The antibody Fv in this design covers a largely helical surface on a bacterial DUF559 domain-containing protein. Leucines and phenylalanines there sit among charged side chains, with a short piece of strand and several loop residues completing the site. Every structure and outcome below is a computed prediction that has not been checked by experiment.

Target sequence: MVSAEIILWSRLKNKQLKGLKFRRQYSIGNFVVDFYCPEFKLVIELDGMTHDNSENKDIKRQEFIESFGIKCLRFTNNNIYKELDKVLEFILNTLPPRPSATPPCKGGDK

Starting design: VH: EVQLVESGGGVVQPGGSLRLSCAASGFTLSINRMHWVRQAPGKGLEWVSVISSVDDSTYYADSVKGRFSISRDDSKNSLYLQMNSLRTEDTALYYCAKLFFPFHPGGISPSPYLDVWGQGTTVTVSS VL: QSVLTQPPSASGTPGQRVTISCSGSSSNSEKLPINWYQQLPGTAPKLLIYSNNKRPSGVPDRFSGSKSGTSASLAISGLQSEDEADYYCAAFDFSTGGVFGGGTKLTVL

Backbone model:
């Protein structure tokens, strides 16, 4: 079974999702996040394992990351396995609107 | 203030072509799944086509597949339906509509539904 | 594609409870939730019920929905003259589109 992280990366890499640049395994302070989009300061995390959700640890991690003005989204592995297109559209709808009249640069750059 | 306005309808002979337009305001069309739905006179609603927000994939009802083409122009915030090889049974009021999906990460998501509809544009295919 | 079958008409008097059925095939209709739309004369459809039994904001609670297996039902209690309209059930797959029922014309007597 291909991991949820690899599946999501296959749809985010190379600016495939509406020209957004994502980085994998990005460091924010002492934490490594699954995916990060610098343009919009957006972190995406996959909950790769069922855990009891120690609320204080997850809350503290998220509060720390958000203290840098970074928005965090968290998805389950089942969201990726079963609802990937919804995940991708949800990511897009979370971002501020882009100017619709801006032409792409030569070579397909945003 | 969210609005969809269709245009481009008219009268055309069988075998002809017509291009419908749908202008969106109050939201960004390119990041939403957009649909065409039609309604023949005195008949019910029939789903026609959808274009994906994430990769521009398109899907069509069997009744129009191979004849109709959905597209969008992000710079004009507009959706299009190119209709070729028109038949009398394509006579209908054509609506564009925006899909809403109440996605709930980590839970069971409610069903998607078409939340914003235009007023429609009429296509008449007759000899 | 699945077919959603509705009765072509229904009627009731003010104050009564009316139900409108929606029957589908055993394949997609068992798995996809049912939405219901109201279409008043000369207007675009309006969502009444989504996800079988959920009401969007602004829809009166006298409208309710249910689904069991391949059968779904829209119920209208306390029927009012303004409820005279066409009603459609629908099933939408997020990725590939959907299907509408044939519609039910509700007459308020």

Residues are numbered sequentially along each chain, and binder residues are marked heavy or light. At the start, heavy CDR-H3 lies against target F75, K86 and F90, while CDR-H1 and CDR-H2 reach target K18 and the helix around E89. Light CDR-L3 meets the same helix. Each trial modifies the parent sequence, meaning the best design so far.

## Trial 1: heavy V54L

The binder is altered by heavy V54L, and its predicted grip stays about as it was. In CDR-H2, valine touches target L17, L88 and E89. The longer leucine trades L17 for D85. Elsewhere, heavy I31 leaves target N93, and two salt bridges disappear: heavy R33 to target D85, and heavy D55 to target R11. Gains and losses may cancel, and the parent sequence is unchanged.

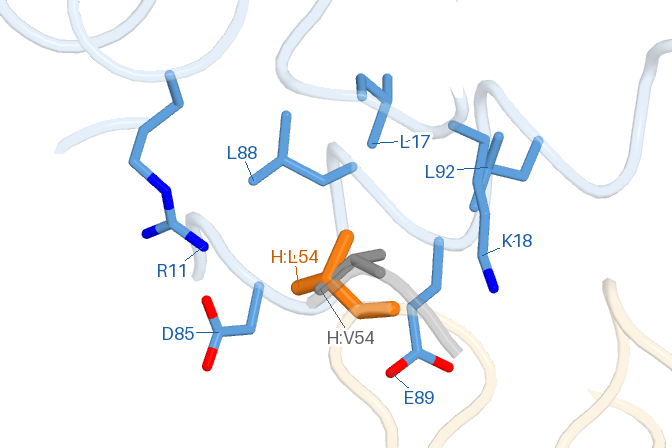
Heavy V54L is shown near target L17, D85, L88 and E89, with the old side chain gray, the new one orange and target residues blue. The close-ups each come from a single predicted structure, whose polar contacts are dashed; the description keeps to bonds found in a majority of the models.

## Trial 2: heavy R33K and F103L

With heavy R33K and F103L, predicted binding weakens. In the parent sequence, heavy R33 in CDR-H1 forms salt bridges with target D85 and E89, while heavy F103 in CDR-H3 nestles among target F75, N79, E83, K86, V87 and F90. The variant cannot be placed reliably. Lysine lacks arginine's broad charged tip and leucine offers less surface than phenylalanine, so either swap could be responsible.

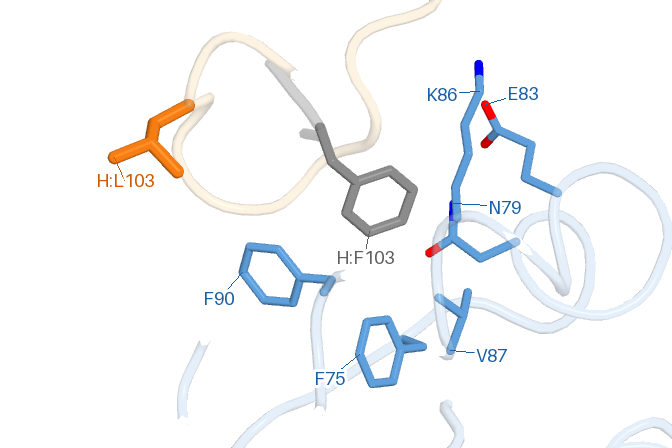
Heavy F103L is laid onto the parent's pose among target F75, K86, V87 and F90.

## Trial 3: heavy S53H

The swap under evaluation is heavy S53H, and it gives a far looser predicted binder than the parent sequence. This CDR-H2 serine rests against target E89 and hydrogen-bonds to it, with a backbone hydrogen bond to target K18 as well. Histidine yields no dependable bound structure. Its ring may be too bulky for a position so close to the helix.

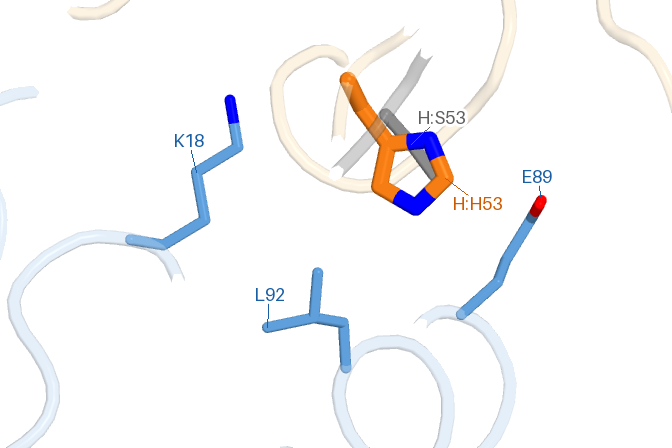
Heavy S53H appears beside target K18, E89 and L92.

## Trial 4: heavy R33H

Heavy R33H is predicted to render the binder far less potent at binding the target. Histidine is shorter than arginine and mostly uncharged at neutral pH, so it probably cannot replace the salt bridges to target D85 and E89. How the variant would sit on the target is unresolved.

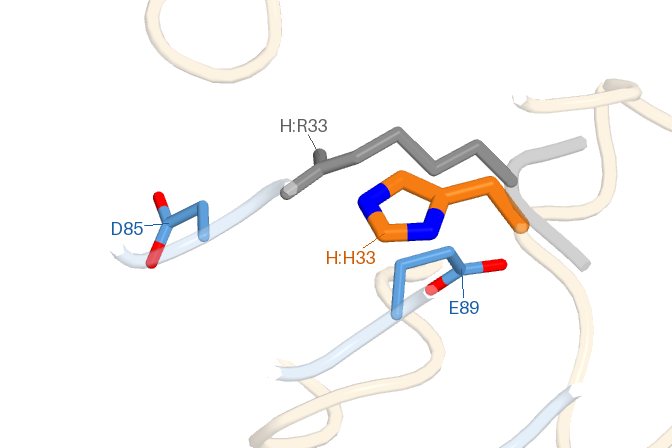
Heavy R33H is drawn with target D85 and E89.

## Trial 5: heavy S53V

The change is heavy S53V, and the modelled hold becomes far tighter. Valine gives up serine's hydrogen bond to target E89 but still rests against that residue and keeps the backbone bond to target K18. Heavy R33 now presses against E89 too, while heavy V54 loses target L17 and E89, and heavy I31 loses target N93. A compact nonpolar group may fit the carbon stem of the glutamate better than a hydroxyl does, without histidine's bulk. The swap joins the parent sequence.

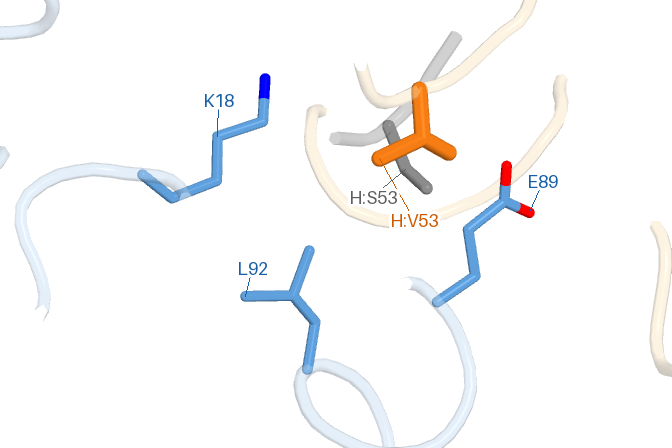
Heavy S53V is shown with target K18, E89 and L92.

## Trial 6: heavy P105W

Should heavy P105W be adopted, the target is expected to be held far more weakly. This CDR-H3 proline touches target F75 and makes a backbone hydrogen bond to target N79. With tryptophan, no trustworthy arrangement emerges. The large ring may crowd the site, and the loop may also depend on proline's stiffness.

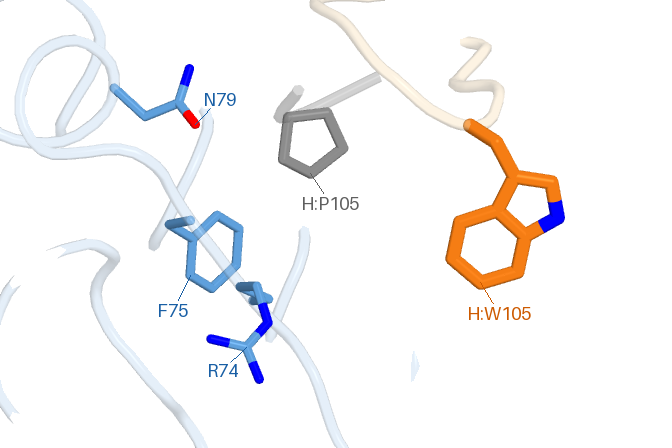
Heavy P105W is overlaid on the parent's pose near target R74, F75 and N79.

## Trial 7: heavy P105L

The binder is altered by heavy P105L, which loosens its predicted grip. Leucine keeps target F75 and reaches R74, but the backbone bond to target N79 goes. Heavy V54 also regains target L17. Since the added packing brings no net benefit, proline's influence on loop shape may matter more than side-chain reach.

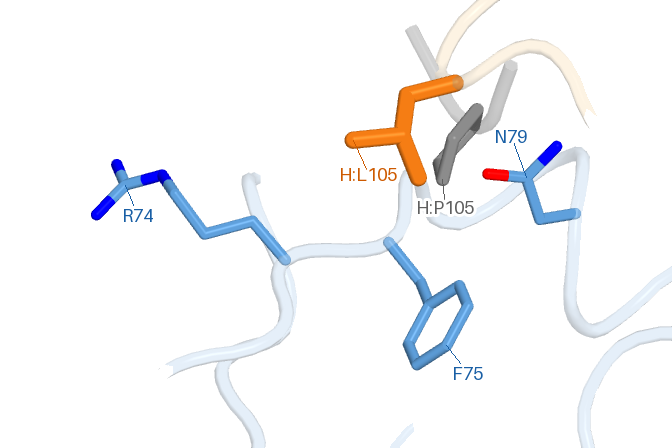
Heavy P105L appears with target R74, F75 and N79.

## Trial 8: heavy V54L

With heavy V54L, now next to heavy V53, predicted binding improves. In this parent sequence, heavy V54 touches only target L88. Leucine spans target D85, L88 and E89, and heavy I31 recovers target N93.

The same swap is neutral in trial 1, where valine already has a broader footprint. Here leucine seems to fill space left open after heavy S53V, which suggests that a swap's value depends on its neighbours. It is carried forward.

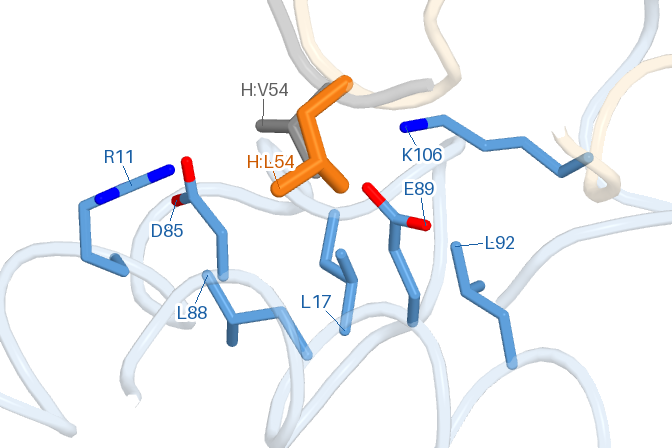
Heavy V54L is drawn near target D85, L88, E89 and L92.

## Trial 9: light F94N

Next to be evaluated is light F94N, and the result is a far looser predicted binder. The CDR-L3 phenylalanine lies across target K86 and E89, whereas asparagine reaches only K86. The heavy chain adjusts too: its L54 loses target E89, its F101 loses target F90, and its I31 moves from target N93 to L95. A salt bridge gained between heavy D56 and target K18 does not make up the difference. The ring probably covers the carbon stems of the charged helix residues better than a small amide can.

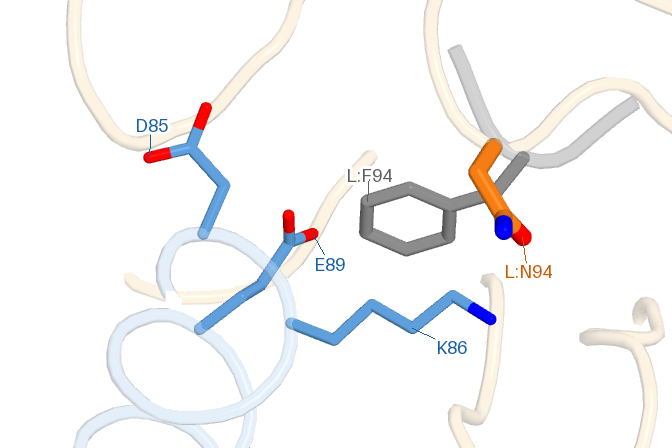
Light F94N is shown beside target D85, K86 and E89.

## Trial 10: heavy S30E and F101H

Heavy S30E and F101H together render the binder less potent in the prediction. Heavy position 30, in CDR-H1, only grazes target K18 as either serine or glutamate, so the new charge gains no salt bridge. In CDR-H3, heavy F101 contacts target K86, E89 and F90, but the more polar histidine retains only K86. Heavy I31 also loses target N93. Reduced ring packing is a plausible cause, though neither swap is tested alone.

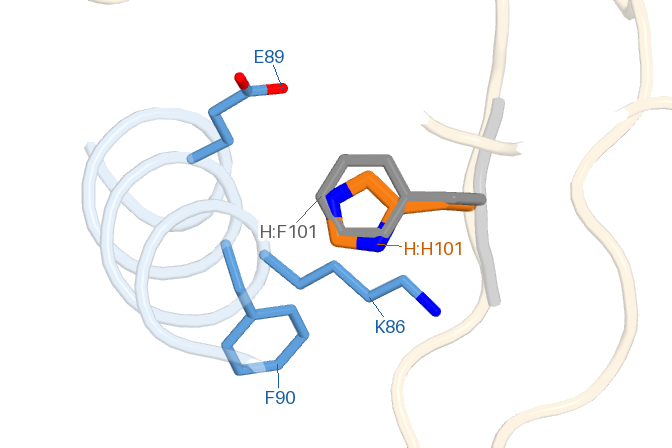
Heavy F101H appears with target K86, E89 and F90.

## Trial 11: heavy I31V and N32G

The changes are heavy I31V and N32G, and the computed hold is far looser. Heavy I31 leans on target L92 and N93, with a backbone hydrogen bond to N93, which heavy N32 just brushes. The variant's placement is too uncertain to read contacts from. A shorter side chain next to a flexible glycine could unsettle CDR-H1, but the two effects cannot be separated.

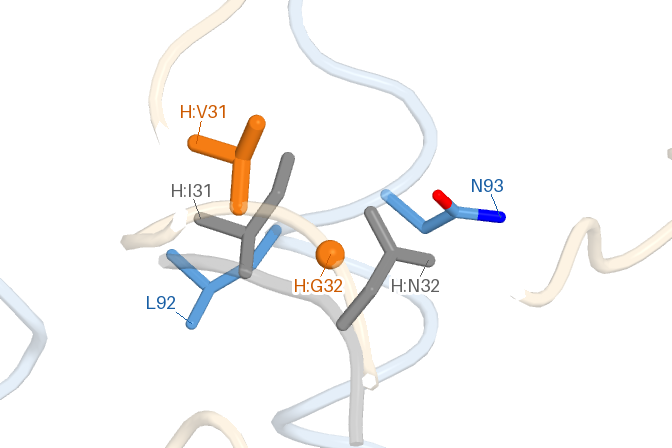
Heavy I31V and N32G are drawn beside target L92 and N93.

## Trial 12: heavy P105D

Should heavy P105D be adopted, the target is predicted to be held more weakly. Proline sits against target F75, while aspartate finds no lasting partner. Heavy F103 also loses target E83, and heavy I31 loses target N93. A carboxylate is a poor match for an aromatic face, and the setbacks with tryptophan and leucine suggest that losing proline has its own cost.

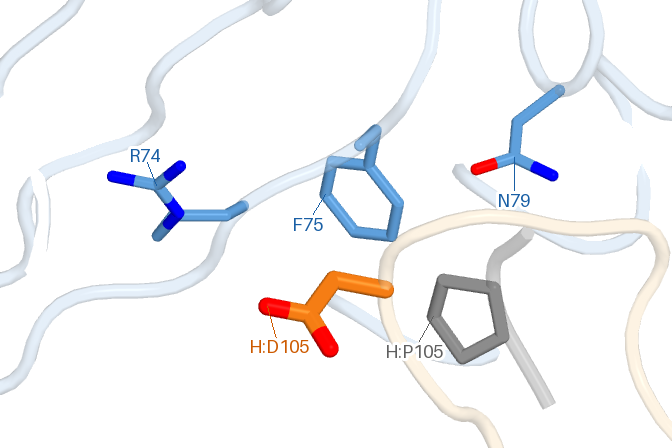
Heavy P105D is shown near target R74, F75 and N79.

## Trial 13: heavy I31P and P105D

The binder is altered by heavy I31P and P105D, and its modelled grip loosens greatly. The original residues contact target L92 and N93 in one loop and target F75 in the other, and the variant has no reliable bound arrangement. Because heavy P105D alone costs less, heavy I31P probably adds harm, perhaps by distorting the backbone that bonds to target N93.

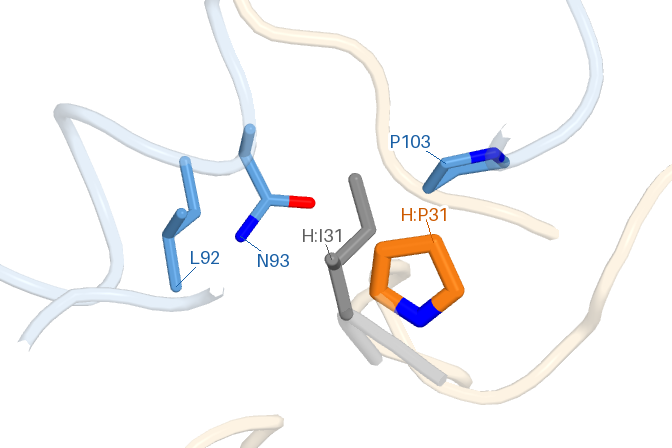
Heavy I31P appears with target L92 and N93.

## Trial 14: heavy S109G

With heavy S109G, predicted binding weakens sharply. Neither residue makes a persistent target contact from this CDR-H3 position, so direct contacts do not explain the result. The binder shifts on the target, with heavy I31 losing target N93 and heavy F101 losing target E89. Serine may support a loop shape that glycine lets relax.

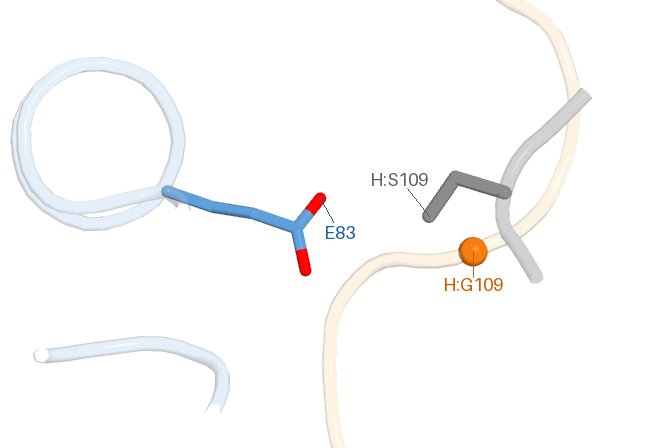
Heavy S109G is drawn with target E83.

## Trial 15: heavy I31Y and D56G

Under evaluation are heavy I31Y and D56G, which give a tighter predicted binder than the parent sequence. Tyrosine keeps target L92 and the backbone bond to N93, and exchanges packing against N93 for target K18 and L95. Heavy position 56, in CDR-H2, has no stable target contact before or after. Heavy P105 gains target R74, while heavy F101 loses target E89 and F90, and heavy F103 loses target E83.

The tyrosine ring's reach across two leucines and a lysine stem is an appealing explanation, but the glycine may contribute through loop shape or removal of charge. Both swaps enter the parent sequence.

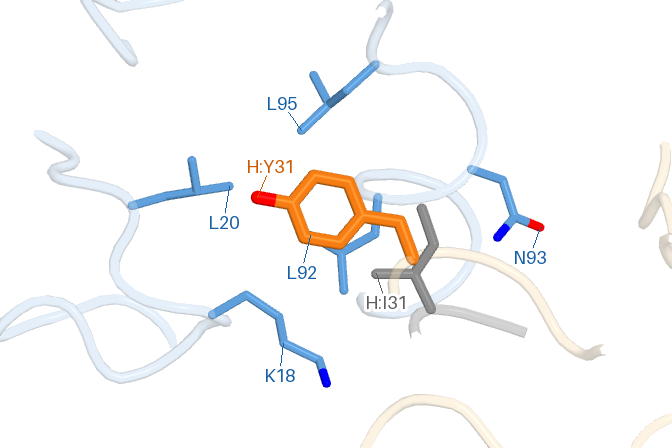
Heavy I31Y is shown among target K18, L20, L92, N93 and L95.

## Trial 16: heavy L54K

Heavy L54K is expected to render the binder less potent at binding the target. Leucine's packing against target D85, L88 and E89 gives way to a salt bridge with D85, and heavy R33 picks up packing against target E89. However, the lysine also sits close to positively charged target R11. That repulsion and the lost nonpolar contact probably outweigh the new bridge, and leucine stays.

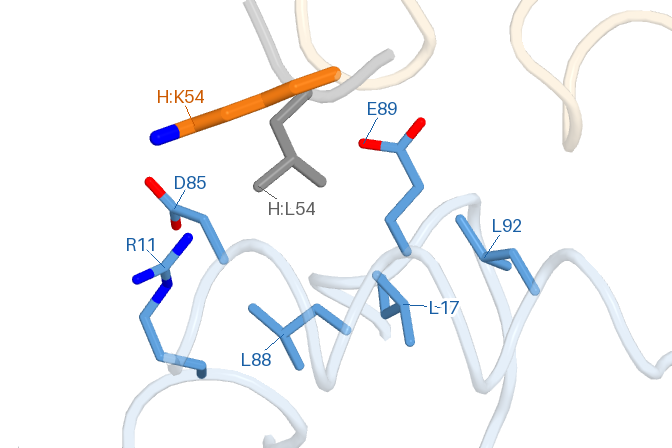
Heavy L54K appears near target R11, D85, L88 and E89.

## The resulting design

The best design comes from trial 15 and carries heavy I31Y, S53V, V54L and D56G. It is predicted to bind far better than the starting design, with a confidently modelled interface.

Final design: VH: EVQLVESGGGVVQPGGSLRLSCAASGFTLSYNRMHWVRQAPGKGLEWVSVISVLDGSTYYADSVKGRFSISRDDSKNSLYLQMNSLRTEDTALYYCAKLFFPFHPGGISPSPYLDVWGQGTTVTVSS VL: QSVLTQPPSASGTPGQRVTISCSGSSSNSEKLPINWYQQLPGTAPKLLIYSNNKRPSGVPDRFSGSKSGTSASLAISGLQSEDEADYYCAAFDFSTGGVFGGGTKLTVL

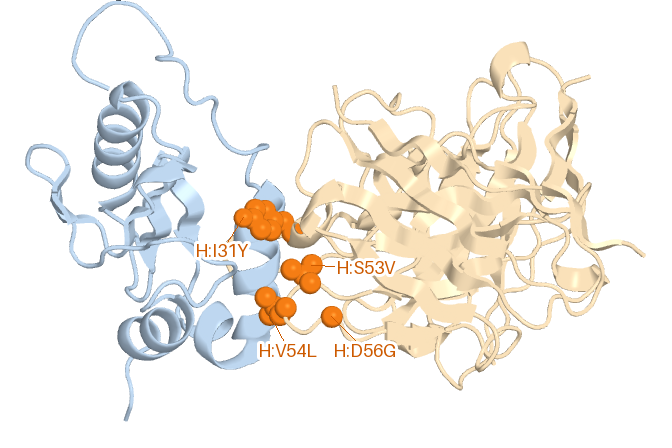
The whole final complex is shown with the target pale blue, the binder pale orange and the side chains that differ from the start as orange spheres.

## What this target wants

The predictions favor nonpolar side chains fitted along the target helix, even where it is charged. That means a compact valine at heavy 53 against target E89, a leucine beside it at heavy 54 over target L88, and a phenylalanine at light 94 across target K86 and E89. Heavy R33 supplies the salt bridge to target E89.

They also favor aromatic rings at heavy 31, near target L92 and L95, at heavy 101, against target K86, and at heavy 103, among target F75, V87 and F90. The evidence for these three comes only from paired swaps. Heavy P105 and S109 are worth keeping, probably for the shape they give CDR-H3.

The predictions disfavor histidine at heavy 33 or 53, a small polar residue at light 94, proline at heavy 31, and a positive charge at heavy 54 near target R11. They also argue for caution with loop residues that make little or no target contact, since changing one can shift the whole binder.